# Designing a minibinder against protocatechuate 3,4-dioxygenase

Target, protocatechuate 3,4-dioxygenase from Streptomyces: MTTPPQTIGPYFAPGLPPAGDGPAVLRGRVLDAAGAGVPDALLELWPPFARAATSPDGSYALPVPAAPPPYLSLCLHARGLPHPLFTRVYFTRPPDDPLLTALPPARRATLLASPGHRFDVHLGGAAETVFLTF

Starting minibinder: QEPIPPEELMRKAQKEMRKIFKKVGGKDRKKVKKEIKKAIKKLKPRSEEEKELYKYYFKMLFIDEGIYKGDKEEFLKNQ

Folding the sequences together gives this model.
């Protein structure tokens, strides 16, 4: 059991059950419009559930299944945001995905994880991640 | 009492969200939002923290499944 730094809860333990022989890890940074890392942001994935806070440089690591579904839902909470932000992280690109087909190619690209499960979240700027409205 | 783990809150929210989609479908966002509010009250959150977690877990679930069950363009309205 590890005790990573957290800003919202008293303790975060990566106790999610592994998928298959061992979990993969989704990694990246949460970046503001200037490209600076956002500390103390909380990310949550579903499904399955996973939760992590960013390090001081904005980096995060989240357990994901070894064979993840085509996408996971992602919720981001950070200081200065009036509301949490909602997006998706895609590991593969289904040909008929109703969200991706509704977006221009440059906007779709902000939702695609890189090989090796890397995904940066951009809160603004030219590379701003597509966020979904509730 | 011990706090309910966030994963269990998400699972409870998912069970309720499935009932909501079955009851009212996904196309009338106002009806879905009204049913979410009722479901959070029914779950009787034990703290303000639990209530806030439910609020955004239901949002995650609504967005995730609502893209398939409702009008996907409504989820892209701001961008």
């Amino acid at each position: 059991m590890t005790t990573p730094p957290q800003t919202i809860g008293p303790y975060f333990a990566p106790g999610l059950p592994p998928a298959g022989d061992g979990p993969a890890v989704l990694r990246g940074r949460v970046l503001d419009a200037a490209g600076a890392g956002v500390p103390d942001a909380l990310l949550e994935l579903w499904p399955p559930f996973a939760r992590a806070a960013t390090s001081p440089d904005g980096s995060y690591a989240l357990p994901v299944p070894a064979a993840p579904p085509p996408y996971l839902s992602l919720c981001l909470h950070a200081r200065g945001l009036p509301h949490p932000l909602f997006t998706r992280v895609y590991f593969t690109r289904p040909p008929d995905d109703p969200l991706l087909t509704a977006l221009p190619p440059a906007r779709r690209a902000t939702l695609l994880a890189s090989p090796g499960h890397r995904f940066d979240v951009h809160l603004g700027g030219a590379a701003e991640t597509v966020f979904l409205t509730f | 009492q011990e706090p309910i783990p966030p994963e269990e809150l998400m699972r409870k929210a998912q069970k309720e969200m499935r009932k909501i989609f079955k009851k009212v479908g996904g196309k009338d966002r106002k009806k879905v939002k009204k049913e979410i509010k009722k479901a959070i009250k029914k779950l009787k959150p034990r703290s303000e923290e639990e209530k806030e977690l439910y609020k955004y877990y239901f949002k995650m679930l609504f967005i995730d499944e609502g893209i398939y069950k409702g009008d996907k363009e409504e989820f892209l309205k701001n961008q």

All structures and binding outcomes here are computational predictions, and none has been measured.

## The rim of the interface

Step 1. Binder Lys33 in helix 2 touches target Phe134, while Ile67 in helix 3 meets target Pro98 and Leu99. What do K33M and I67S do together?

Prediction: Binding is greatly reduced, and no reliable placement emerges. Serine may be too small and polar for the Pro98 and Leu99 patch, but either substitution could be responsible.

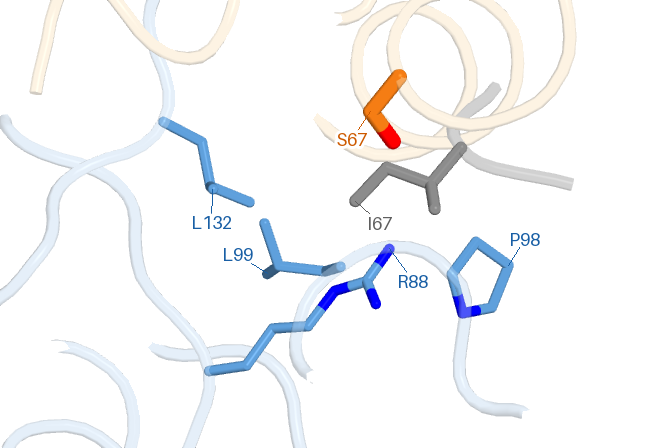
I67S near target Arg88, Pro98, Leu99 and Leu132, with the old side chain gray, the new one orange and the target's residues blue. Here and below, any dashes link polar atoms that lie close in one sampled model; the text follows the consensus of the predictions, so the two can differ.

Step 2. Lys59 in the binder's helix 3 lies against target Phe86 and Phe134, and its loop residue Lys77 grazes target Thr133. How do K59R and K77R fare?

Prediction: A large loss, with the binding position left uncertain. Both charges are preserved, so arginine's broader tip may be the difficulty.

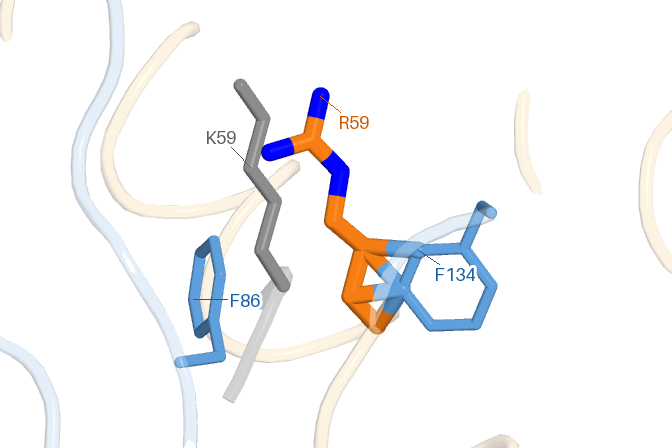
K59R beside target Phe86 and Phe134.

Step 3. Binder Pro6 in helix 1 contacts target Phe49, and loop residue Lys72 rests on target Pro98 and Ala102. What follows from P6V with K72H?

Prediction: The pair is deleterious. The binder shifts, Val6 finds no lasting partner, and His72 only brushes target Pro98. Binder Met10 and Gln14 also lose aromatic contacts, suggesting that helix 1 sits less well.

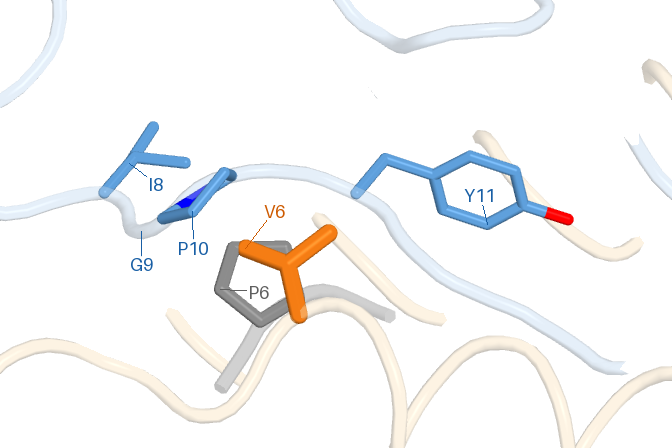
P6V near target Pro10 and Tyr11, with the old binder overlaid on the new pose.

Step 4. What if K72V alone replaces that same lysine, beside target Pro98 and Ala102?

Prediction: Binding is improved, and this becomes the working design. Val72 contacts target Leu99 and Ala102, a nonpolar patch that probably suits a compact hydrocarbon better than a long, charged side chain.

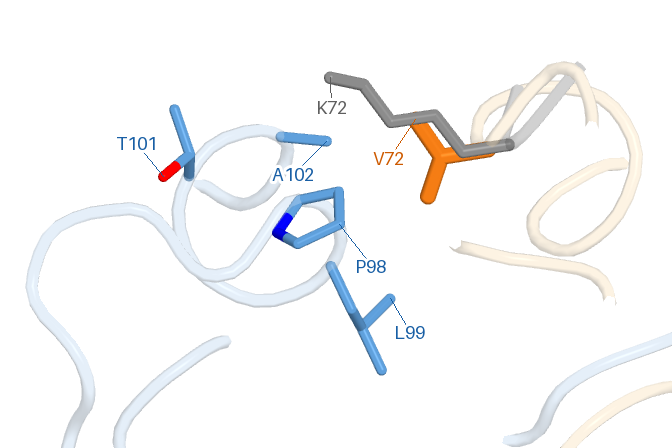
K72V near target Pro98, Leu99 and Ala102.

## Around the target's Trp46 and Phe49

Step 5. Met10 in binder helix 1 leans on target Trp46 and Phe49, while the binder's terminal Gln79 skims target Phe131. What is the effect of M10L with Q79T?

Prediction: The variant is expected to bind far more weakly. Leu10 keeps both aromatic partners and Thr79 grazes target Arg107 and Phe131, but binder Met60 loses target Leu45, Ser73 and Leu74. Leucine's branching might disturb nearby packing, though the two substitutions are not separated.

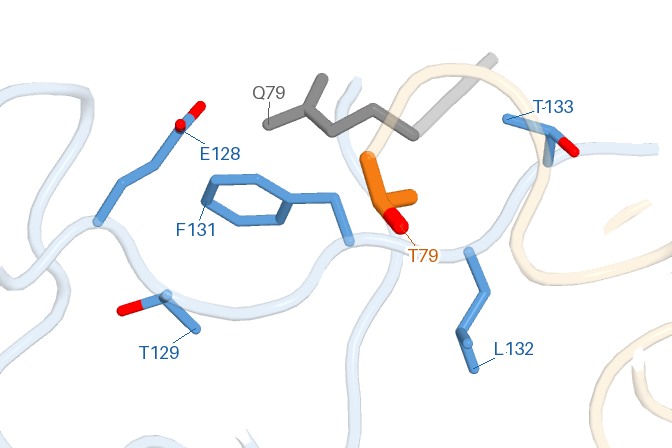
Q79T near target Glu128, Phe131 and Thr133.

Step 6. Binder Tyr57 in helix 3 hydrogen-bonds to target Glu44 and touches Phe49, whereas Gly26, in a binder loop, has no stable target contact. How does the design respond to G26Y and Y57F?

Prediction: A gain, and both substitutions join the working design. Phe57 meets target Trp46, while Tyr26 stays unengaged. The binder shifts so that its Glu7 reaches target Trp46, its Leu53 meets Phe49, and its Glu49 forms a salt bridge with Arg51. Removing the hydroxyl may permit this arrangement, but an indirect effect of Tyr26 remains possible.

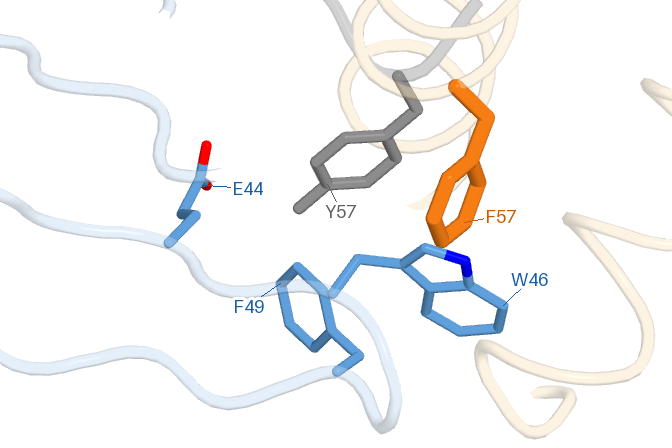
Y57F with target Glu44, Trp46 and Phe49.

Step 7. Binder Pro6 still touches target Phe49, and Met60 in helix 3 reaches target Trp46 and Ser73. What happens with P6Y and M60T?

Prediction: Strongly deleterious, with no dependable model of the complex. Threonine may lack methionine's reach, or tyrosine may crowd the start of helix 1.

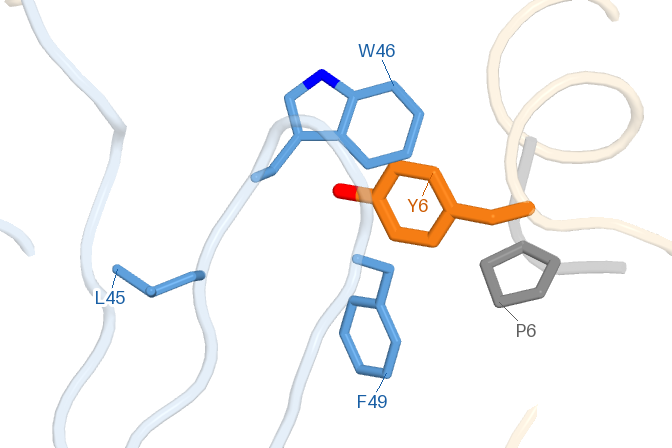
P6Y near target Trp46 and Phe49, with the variant overlaid on the earlier pose.

## The target's strands and neighboring loops

Step 8. Tyr56 in binder helix 3 contacts target Glu44, Phe49, Cys75 and Phe86. Binder loop residue Phe75 touches target Phe134 and shares a backbone hydrogen bond with Thr133. Where do Y56H and F75Y lead?

Prediction: Binding is sharply reduced. His56 hydrogen-bonds to target Glu44, but Tyr75 only brushes target Leu132 and Thr133, and the shifted binder loses its salt bridge to Arg51. The lost backbone pairing and salt bridge may outweigh the new bond.

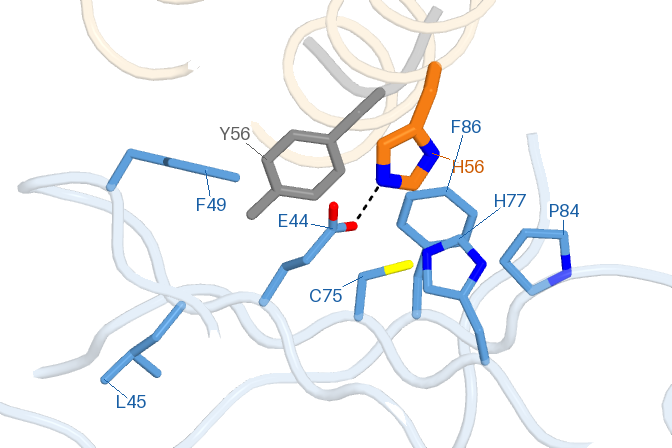
Y56H among target Glu44, Cys75, Pro84 and Phe86.

Step 9. Binder Arg29 in helix 2 and Lys59 in helix 3 both lie against target Phe134, and the lysine also reaches Phe86. What comes of R29F and K59I?

Prediction: A large loss. Phe29 makes no lasting contact, Ile59 lies along target Leu132 to Phe134, and binder Glu7 and Met10 leave Trp46 as the pose moves. Since Phe134 ends the modelled target chain, positive side chains may suit its terminal carboxylate.

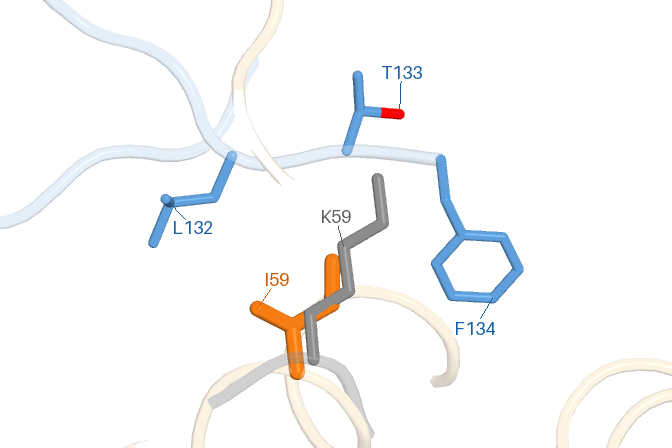
K59I beside target Leu132, Thr133 and Phe134, with the old binder overlaid on the new pose.

Step 10. In binder helix 3, Asp64 forms a salt bridge with target Arg88, and Ile67 nestles among target Arg88, Pro98, Leu99 and Leu132. What about D64M with I67F?

Prediction: Far weaker binding is expected, and the binder cannot be placed with confidence. Methionine cannot pair with arginine's charge, and phenylalanine may overfill the isoleucine's site. Either could account for the result.

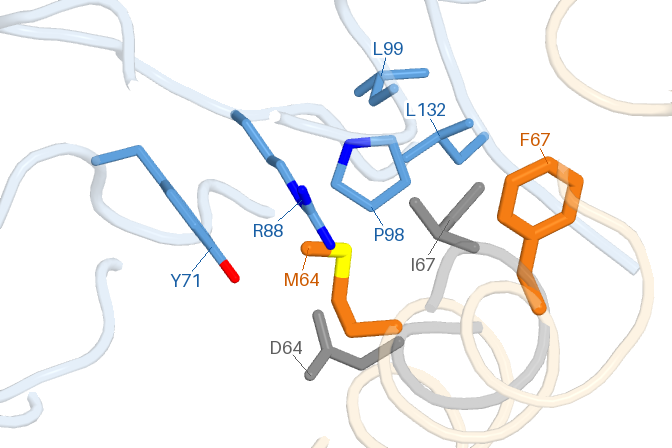
D64M and I67F near target Arg88, Pro98 and Leu99, with the variant overlaid on the earlier pose.

Step 11. Binder Pro6 sits against target Phe49. What does P6I do on its own?

Prediction: The substitution is strongly deleterious. Ile6 still touches target Phe49, yet the binder shifts, its Glu7 leaving Trp46 and its Phe75 leaving Phe134. Proline's compact, rigid ring may help position helix 1, which would also fit the predicted losses in variants carrying valine or tyrosine here.

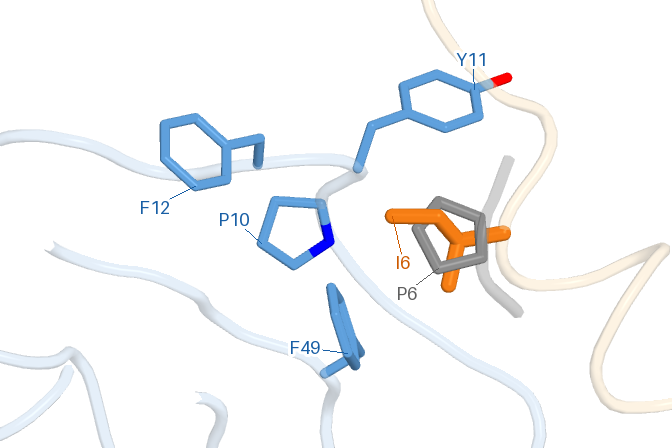
P6I near target Tyr11, Phe12 and Phe49, with the old binder overlaid on the new pose.

## Around the target's C-terminal tail

Step 12. Ile63 in binder helix 3 contacts target Phe86, Leu132, Thr133 and Phe134, while binder loop residue Asn78 has no regular partner. How do I63L and N78I compare with the working design?

Prediction: Binding is greatly reduced. Leu63 keeps those contacts except Thr133, and Ile78 remains unengaged. So small a change in contacts does not explain the size of the loss.

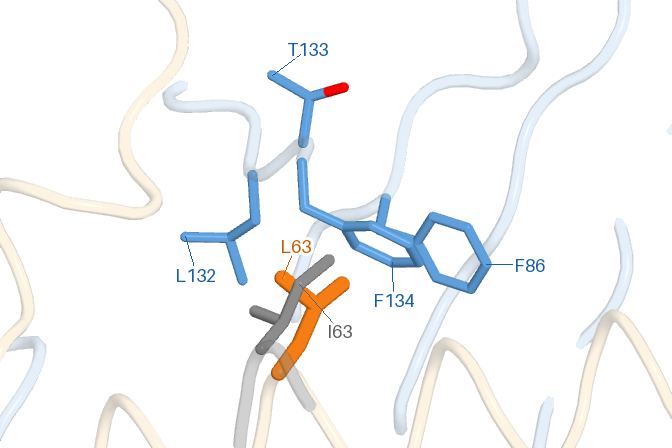
I63L among target Phe86, Leu132, Thr133 and Phe134.

Step 13. With binder Phe57 on target Trp46, and Ile63 between target Phe86 and the tail, what do F57R and I63M bring?

Prediction: A loss. Arg57 forms a salt bridge with target Glu44 and touches Phe49, but the bridge to target Arg51 disappears, and Met63 misses Thr133. The new charge pair seems not to repay the contacts given up.

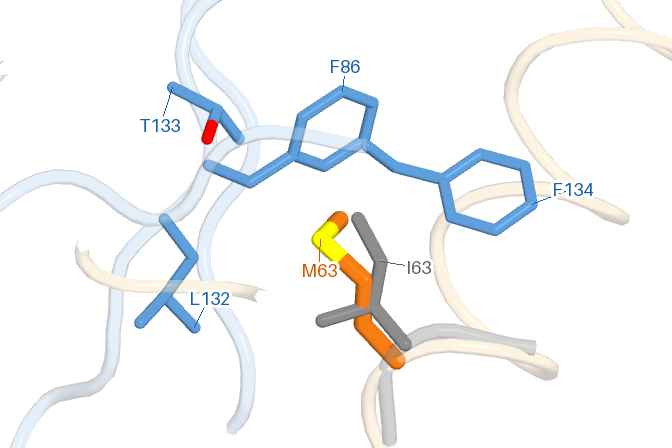
I63M near target Phe86, Leu132 and Phe134, with the old binder overlaid on the new pose.

Step 14. Binder Phe62 in helix 3 meets target Phe134, and loop residue Leu76 meets target Leu103. What happens when F62D and L76K put charges there?

Prediction: The variant is expected to bind much more weakly. It adopts a different pose in which neither new residue holds a contact, probably because charged groups are poor partners for these nonpolar surfaces.

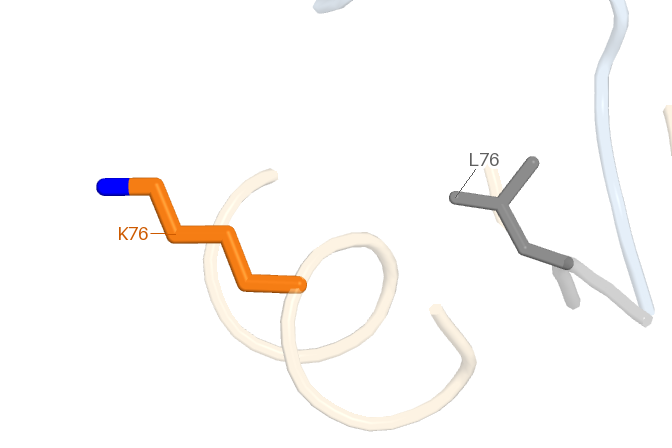
L76K, with the old binder overlaid on the new pose and no target residue near enough to draw.

Step 15. Suppose F62W alone enlarges the binder ring that faces target Phe134. Does it matter?

Prediction: Binding is essentially unchanged, and the working design keeps Phe62. Trp62 retains the contact, suggesting that either ring serves. New contacts between the binder's N-terminus and target Pro10 and Tyr11 bring no clear benefit.

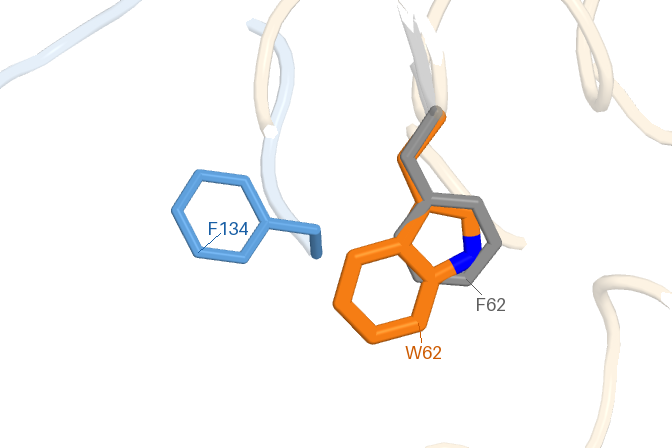
F62W beside target Phe134.

## The target's Glu44 to Arg51 stretch

Step 16. Glu7 and Met10 in binder helix 1 both rest against target Trp46. What results from E7R and M10G?

Prediction: Binding is reduced. Arg7 only grazes target Pro18, and Gly10 scarcely reaches Trp46. Glycine removes a nonpolar side chain and may loosen the helix, though the charge reversal could also contribute.

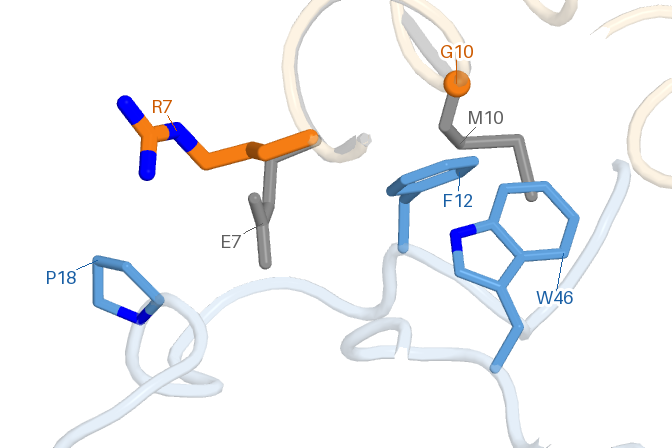
E7R and M10G near target Phe12, Pro18 and Trp46, with the old binder overlaid on the new pose.

Step 17. Binder Tyr56 touches target Glu44, Phe49, Cys75 and Phe86, and binder Phe62 touches Phe134. How does Y56N fare alongside F62W?

Prediction: The variant is expected to bind more tightly, and both substitutions enter the working design. Asn56 hydrogen-bonds to target Glu44 while keeping Cys75 and Phe86, and Trp62 stays on Phe134. Binder Glu7 and Arg29 gain hydrogen bonds to the target backbone at Phe49 and Phe134, respectively.

Because F62W alone is predicted to be neutral, the gain probably comes from the small polar Asn56, perhaps in cooperation with Trp62. His56 also bonds to Glu44 in step 8, alongside F75Y, so that bond is no guarantee of a gain.

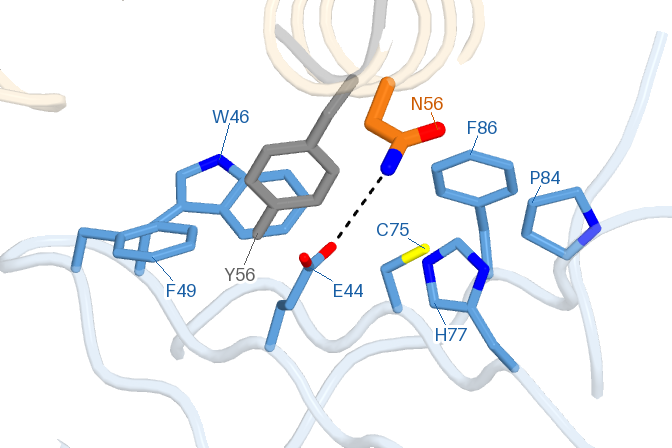
Y56N among target Glu44, Cys75 and Phe86.

Step 18. Binder Phe57 now spans target Trp46 and Phe49, with Trp62 against target Phe134. What do F57L and W62F change?

Prediction: Together they are deleterious. Leu57 keeps only target Trp46, while Phe62 still meets Phe134. As the two rings at position 62 look interchangeable in step 15, leucine's smaller surface is the likelier cause.

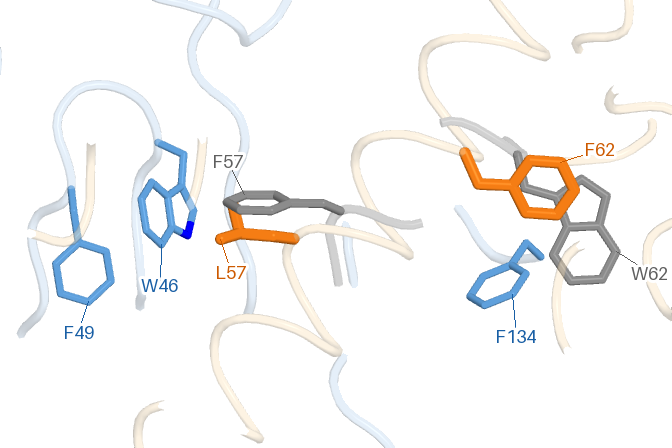
F57L and W62F with target Trp46, Phe49 and Phe134.

Step 19. Glu49 in binder helix 3 forms a salt bridge with target Arg51. What is the effect of E49F?

Prediction: About neutral, so the working design retains glutamate. The new ring lies against target Tyr11 and Arg51, and this packing may offset the lost charge pair.

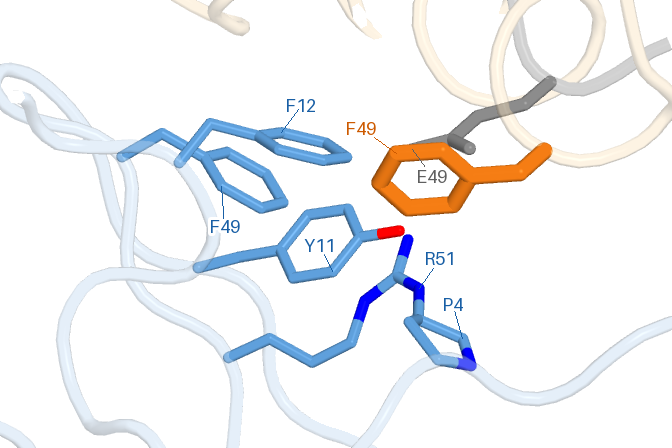
E49F near target Tyr11, Phe49 and Arg51.

## The whole interface

The best design is that of step 17, which carries G26Y, Y56N, Y57F, F62W and K72V and is predicted to bind far more tightly than the start.

Its sequence: QEPIPPEELMRKAQKEMRKIFKKVGYKDRKKVKKEIKKAIKKLKPRSEEEKELYKNFFKMLWIDEGIYKGDVEEFLKNQ

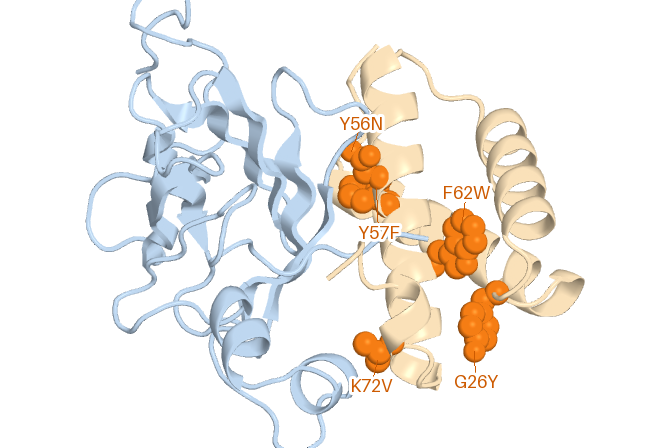
The final complex, with the target pale blue, the binder pale orange and the side chains that differ from the start as orange spheres.

The predictions favor a largely nonpolar face on binder helix 3. Phe57 covers target Trp46 and Phe49, Met60 reaches Trp46, Ser73 and Phe86, and an aromatic ring at position 62 meets Phe134. Isoleucines at binder positions 63 and 67 fit against the target's tail and its Pro98 and Leu99 patch. In the following binder loop, the compact Val72 and Leu76 extend this surface, while Phe75 and Lys77 pair with the target backbone.

Polar binder residues are favored where they have partners: Asn56 with target Glu44, Asp64 with Arg88, and the positive Arg29 and Lys59 near the target's C-terminus. Binder position 49 accepts either glutamate or phenylalanine. In helix 1, the predictions favor keeping Pro6 and Met10 beside the target's aromatic rings.

They disfavor replacing Pro6, putting charges on nonpolar patches, and shortening the side chains at positions 10, 60 and 67, although most of this evidence comes from paired substitutions. Even mild exchanges, such as lysine to arginine or isoleucine to leucine, appear in variants with large predicted losses.